The target is a phage gp6-like head-tail connector protein from Moraxellaceae, or possibly one domain of it. The site is mostly helical, with a hydrophobic patch bordered by polar and charged side chains.

Target sequence: MSLVTLEEVKQHLRYDDDSNDTNLKIYIKAAESAVFRYTDEVHHAEPPEEFKLAVLVCVGFYDKYRNAESDAPVNGNFMPQPVQALLFPYRTPTAV

Starting binder, a nanobody (VHH): QVQLQESGGGLVQAGGSLRLSCAASGFTFSDNYDGWYRQAPGKEREFVAWILLGGVTIYADSVKGRFTISRDNAKNTVYLQMNSLKPEDTAVYYCARLAWDPTSSDLYWGQGTQVTVSS

Residues are numbered sequentially along each chain, without an antibody numbering scheme. At the start, the binder's CDR1 and CDR2 loops meet around target H12, its framework faces target E49, E50 and L86, and CDR3 covers target V57, F61 and P82. All structures and binding effects here are computed, not measured. Each variant is compared with the parent, meaning the best design so far.

Q: What does T103→S + L107→R in CDR3 do to binding?

A: The pair is predicted to diminish binding and is dropped. Binder L107 rests against target P82 and L86, while T103 has no stable contact. The variant cannot be placed reliably on the target. Putting a charge against a hydrophobic surface is a plausible cause, although the two replacements are not tested separately.

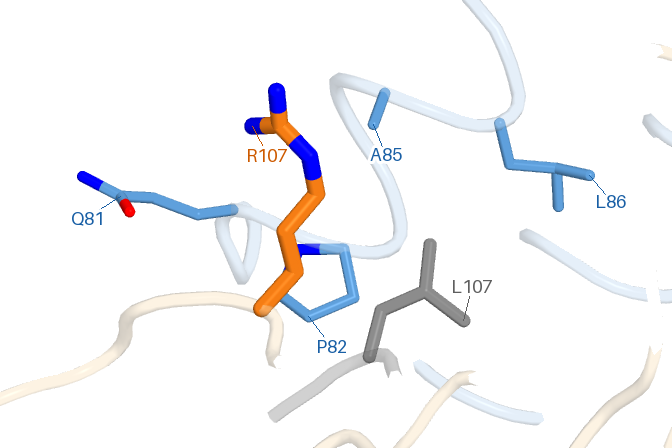
L107→R beside target P82, A85 and L86, with the old side chain in gray, the new one in orange and target residues in blue. Throughout, dashed lines are the polar contacts of just the one model drawn; the text counts only contacts that most of the models share.

Q: How does Y33→F in CDR1 fare?

A: Computed binding goes down, so the parent stays. Binder Y33 lies against target H12 and V57 and hydrogen bonds to the histidine. Phenylalanine keeps the ring but lacks the hydroxyl, and the variant has no dependable binding geometry, which suggests that polarity matters here.

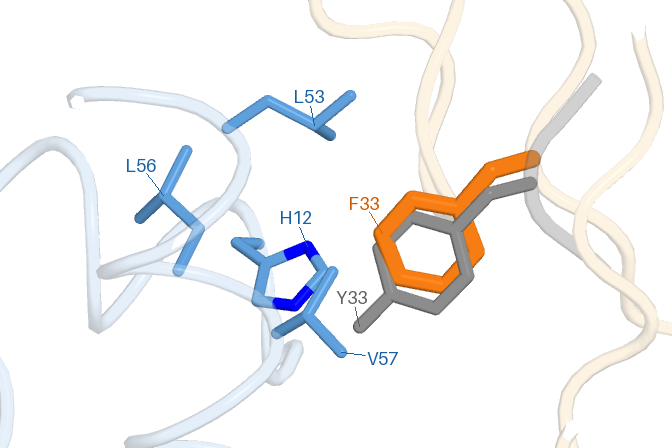
Y33→F near target H12, L53, L56 and V57.

Q: What follows from L52→S in CDR2?

A: Predicted binding is about the same, and leucine stays. Binder L52 only grazes target H12, L53 and L56, whereas serine contacts H12 and hydrogen bonds to it. Binder V56 also reaches H12. The polar gain may be offset by the loss of hydrophobic bulk.

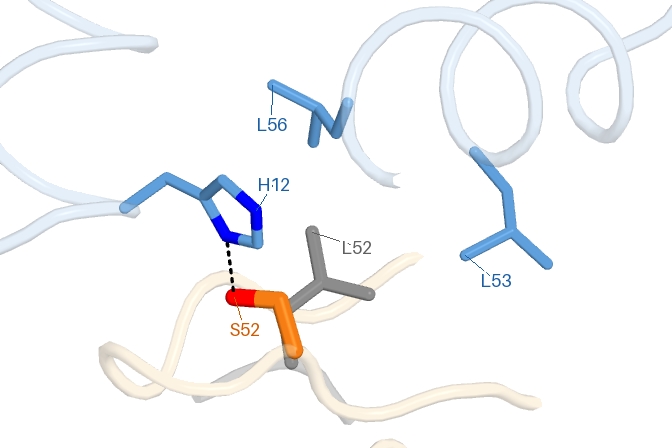
L52→S with target H12, L53 and L56.

Q: What is the effect of P102→A in CDR3?

A: It is expected to enhance affinity, and the variant becomes the parent. Proline hardly reaches target K64, but alanine settles against it. In CDR2, binder L52 now contacts target H12 and L56, and binder V56 contacts H12. Removing proline's backbone constraint may let the whole binder seat more closely.

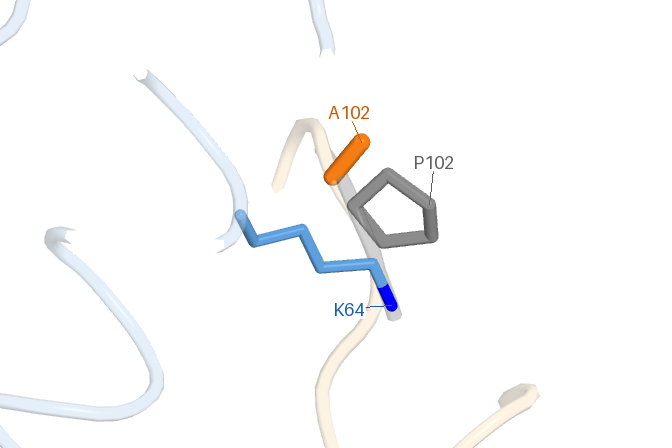
P102→A next to target K64.

Q: How does V56→I in CDR2 compare with the parent?

A: Computed binding holds level, so valine remains. Both side chains lie against target Q11 and H12, and the extra carbon finds no new partner. Elsewhere, binder K64 loses its packing against target E49 at no evident cost.

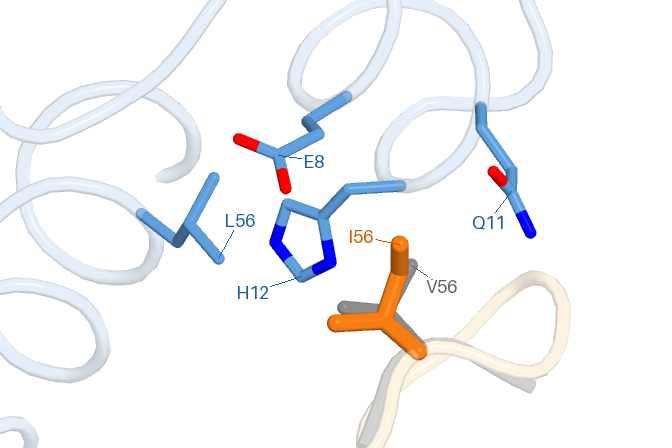
V56→I among target E8, Q11, H12 and L56.

Q: What does Y33→F do with binder A102 in place?

A: It is again predicted to diminish binding and is set aside. The hydroxyl that bonds to target H12 is gone, and the binder's placement becomes uncertain. Alanine at position 102 apparently does not compensate.

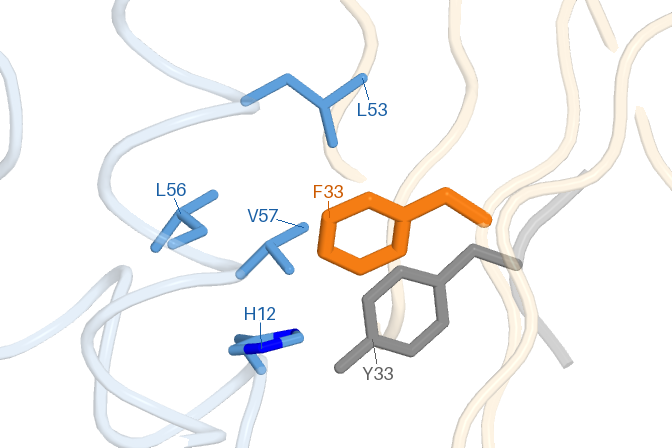
Y33→F in the A102 parent, near target H12, L53, L56 and V57.

Q: What happens with Y33→D?

A: Computed binding goes up, and D33 is carried forward. Aspartate only skims target H12 and V57 and lacks tyrosine's hydrogen bond, but the backbone of binder L53 now bonds to H12. Neither the ring nor its hydroxyl is therefore essential in the model. A small polar residue may let CDR2 engage the histidine, whereas phenylalanine fills the space without offering a polar partner.

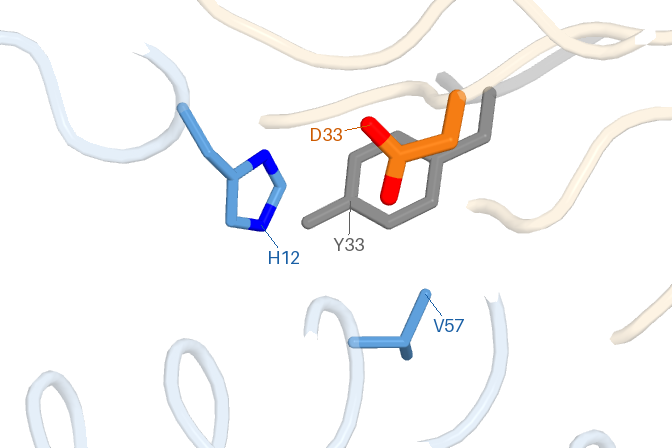
Y33→D beside target H12 and V57.

Q: How does binding respond to S30→T in CDR1?

A: Predicted affinity is essentially unchanged, and serine is retained. Binder S30 hydrogen bonds to target K64, while threonine makes no lasting contact. A bond to a flexible lysine may be worth little when water can take its place.

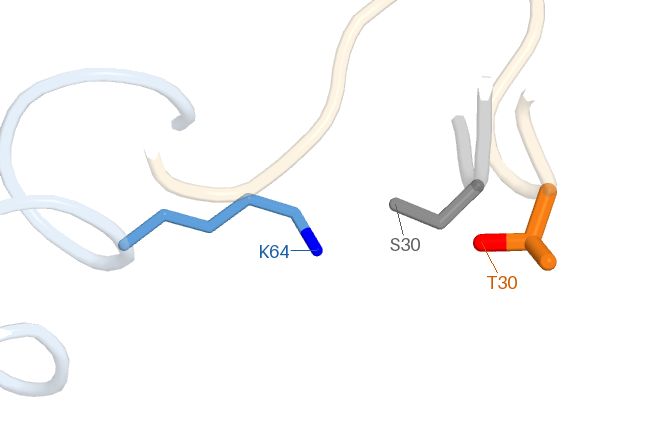
S30→T near target K64.

Q: What comes of I58→V in CDR2?

A: It makes little difference to computed binding and is not adopted. Isoleucine touches target E49, K52 and L53, while the shorter valine reaches only E49. Binder W100 gains contact with target F61, which may balance the loss.

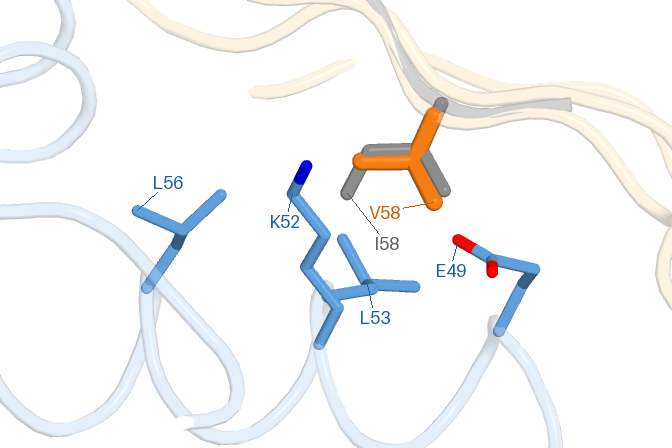
I58→V with target E49, K52, L53 and L56.

Q: What about A102→P + D106→Y in CDR3?

A: This pair is expected to reduce affinity, so the parent stands. Binder A102 now brushes target K64, Y65, A68 and S70, and proline brushes only K64. Tyrosine loses D106's faint contact with target P82.

Further away, binder D31 moves its salt bridge from target K64 to R14. The backbone of binder L53 loses its bond to target H12, and that of binder G54 switches from target Q11 to H12. A cost from proline would fit the earlier result at 102, but tyrosine may contribute.

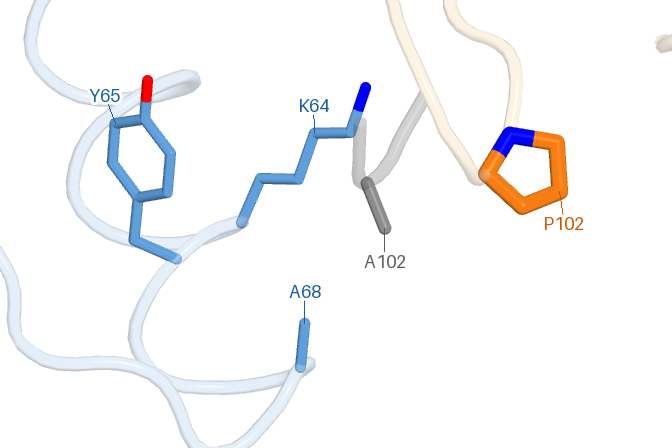
A102→P near target K64, Y65 and A68.

Q: How does L53→I + G55→D in CDR2 turn out?

A: Computed binding goes down, and neither replacement is kept. Binder L53 lies against target H12 and bonds to it through the backbone, while isoleucine contacts target R14 instead. Position 55 only grazes target Q11 either way.

Binder D31 loses its salt bridge to target K64, and binder S105 leaves target P82 as it and W100 gain contact with target F61. Branching near the backbone or losing a flexible glycine could each reshape CDR2, and this variant cannot distinguish them.

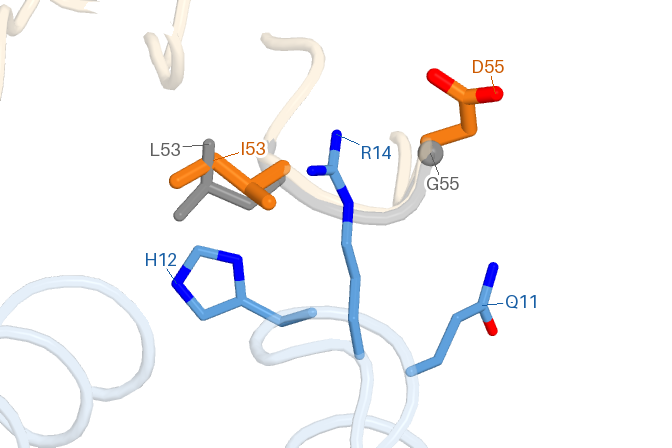
L53→I + G55→D beside target Q11, H12 and R14.

Q: What does S105→W in CDR3 do?

A: Expected affinity stays about level, and serine remains. Tryptophan keeps serine's contact with target P82 and adds G60 and F61, while binder L53 reaches target R14. However, binder W100 loses contact with G60, so the two tryptophans may be competing for one surface.

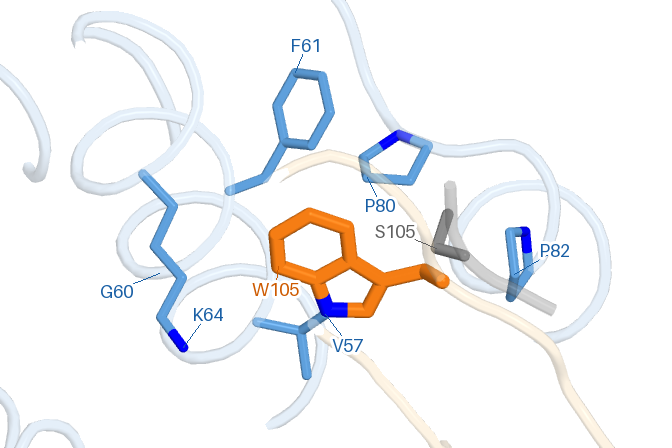
S105→W among target G60, F61, P80 and P82.

Q: What is the outcome of S105→N + L107→Y?

A: It is predicted to diminish binding sharply and is discarded. In the parent, both binder residues touch target P82, and L107 also meets target L86. No trustworthy arrangement emerges for the variant. Larger side chains with polar ends may fit this hydrophobic patch poorly, though neither replacement can be blamed alone.

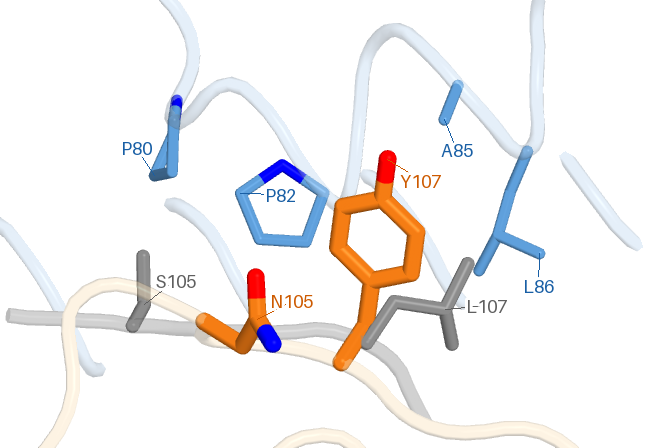
S105→N + L107→Y laid onto the parent's pose, with target P80, P82, A85 and L86.

Q: How does A102→D fare?

A: Computed binding is much the same, so alanine stays. Of alanine's light contacts, aspartate keeps only target K64, without forming a salt bridge. Binder S105 and L107 also slip off target P82. Tolerance of aspartate suggests that avoiding proline matters more here than having alanine itself.

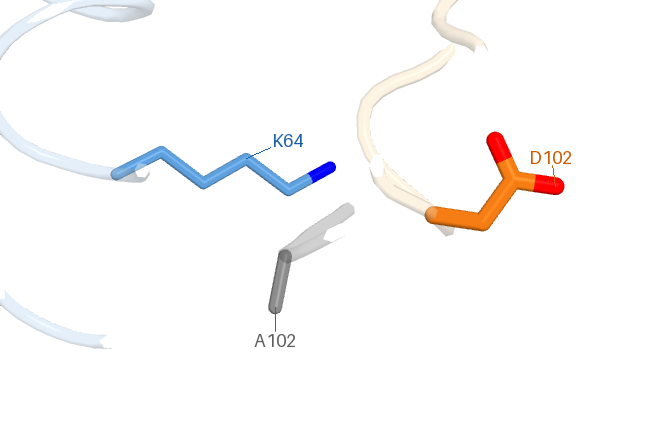
A102→D near target K64, with the parent laid onto the variant's pose.

Q: What results from L98→I in CDR3?

A: This replacement is predicted to boost binding and joins the parent. Both isomers contact target V57 and P82, so the differences lie elsewhere. Binder W100 gains target F61, and binder G54 trades its backbone bond to target Q11 for one to the backbone of H12. Isoleucine's shape may adjust how the binder sits while preserving the hydrophobic match.

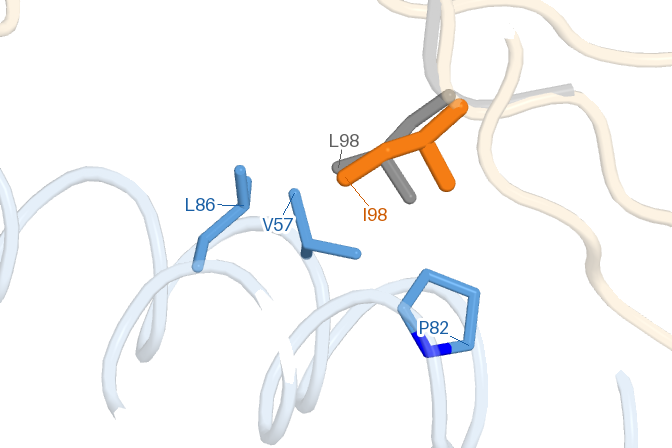
L98→I with target V57, P82 and L86.

Q: What does G55→D do on its own?

A: Predicted binding hardly moves, and glycine is retained. Either residue just skims target Q11, and the backbone bond of binder G54 returns from target H12 to Q11. This points to L53→I as the likelier problem in the earlier pair, although the parent has since changed.

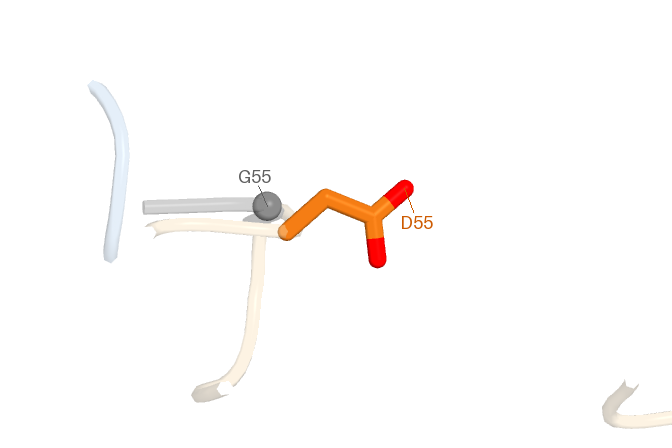
G55→D, with no target residue close enough to be drawn.

Q: What is the effect of V56→H?

A: It is expected to reduce affinity and is not kept. Valine rests on target Q11 and H12, whereas histidine contacts E8 and Q11 and hydrogen bonds to Q11. Since isoleucine is tolerated, an aliphatic side chain against H12 seems more useful than this added polar bond.

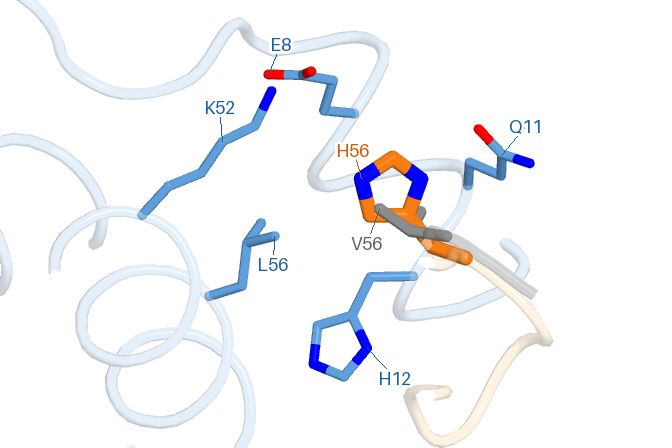
V56→H among target E8, Q11, H12, K52 and L56.

Q: How does L52→T + D106→E, in CDR2 and CDR3, compare?

A: Computed binding goes up, and both replacements are carried forward. Threonine gives up leucine's contact with target L53 but keeps H12 and L56, and adds a hydrogen bond to H12. Binder V56 also gains target L56. Binder position 106 remains barely within reach of target P82, so the contacts hint at threonine without isolating it.

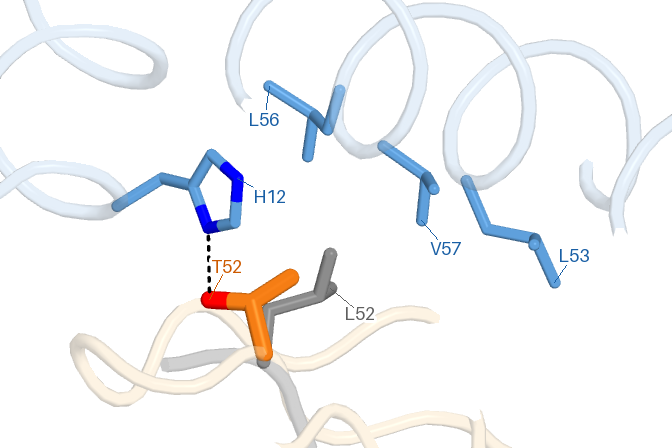
L52→T beside target H12, L53, L56 and V57.

Q: What happens with T52→L while binder E106 stays?

A: The reversal is predicted to diminish binding, so threonine remains. Leucine regains target L53 but cannot hydrogen bond to H12 through its side chain. Binder W50, V56 and S105 lose contact with target L86, L56 and P82, respectively. This isolates a benefit from T52, which plausibly combines serine's hydroxyl with some of leucine's packing.

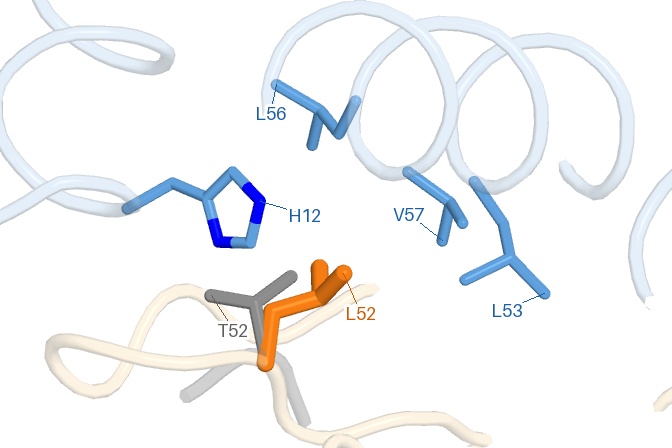
T52→L beside target H12, L53, L56 and V57.

The best design overall carries Y33→D + L52→T + L98→I + P102→A + D106→E. Its computed binding is far better than that of the start, and its interface is predicted with moderate confidence.

Final sequence: QVQLQESGGGLVQAGGSLRLSCAASGFTFSDNDDGWYRQAPGKEREFVAWITLGGVTIYADSVKGRFTISRDNAKNTVYLQMNSLKPEDTAVYYCARIAWDATSSELYWGQGTQVTVSS

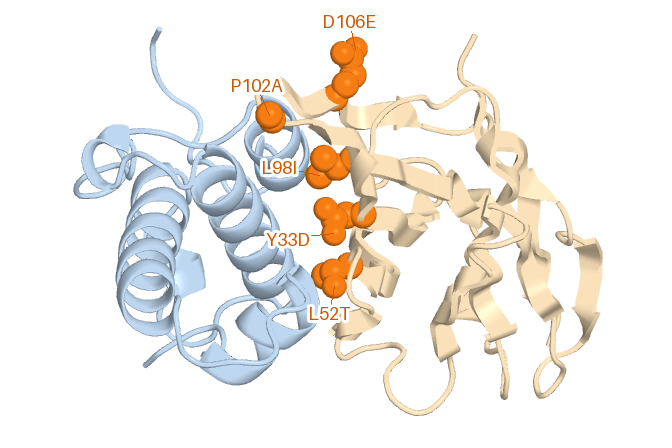
The whole final complex, with the target in pale blue, the binder in pale orange and side chains that differ from the start as orange spheres.

Around target H12, the predictions favor compact side chains and hydrogen bonds from CDR2. Binder T52 bonds to the histidine, and the backbones of binder G54 and L53 bond to target H12 and R14. Binder position 33 does best with aspartate, and position 56 with valine or isoleucine.

Over target V57, P82 and L86, they favor aliphatic packing from binder I98 and probably L107. Binder W100 lies alongside on target G60 and K64, and position 102 suits alanine or aspartate. Binder Y37, F47, W50 and W109 supply aromatic contacts across target E50, L53 and L86, while salt bridges link binder D31 to target K64 and binder K64 to target E49. These aromatic and salt-bridging residues are never varied, so their importance is inferred from contacts alone.

The predictions argue against phenylalanine at binder position 33, histidine at 56 and proline at 102. Less certainly, because the evidence comes from paired replacements, they disfavor isoleucine at 53 and arginine or tyrosine at 107. Extra bulk or a new hydrogen bond does not by itself raise predicted affinity, and a polar bond appears most useful where the packing around it is preserved.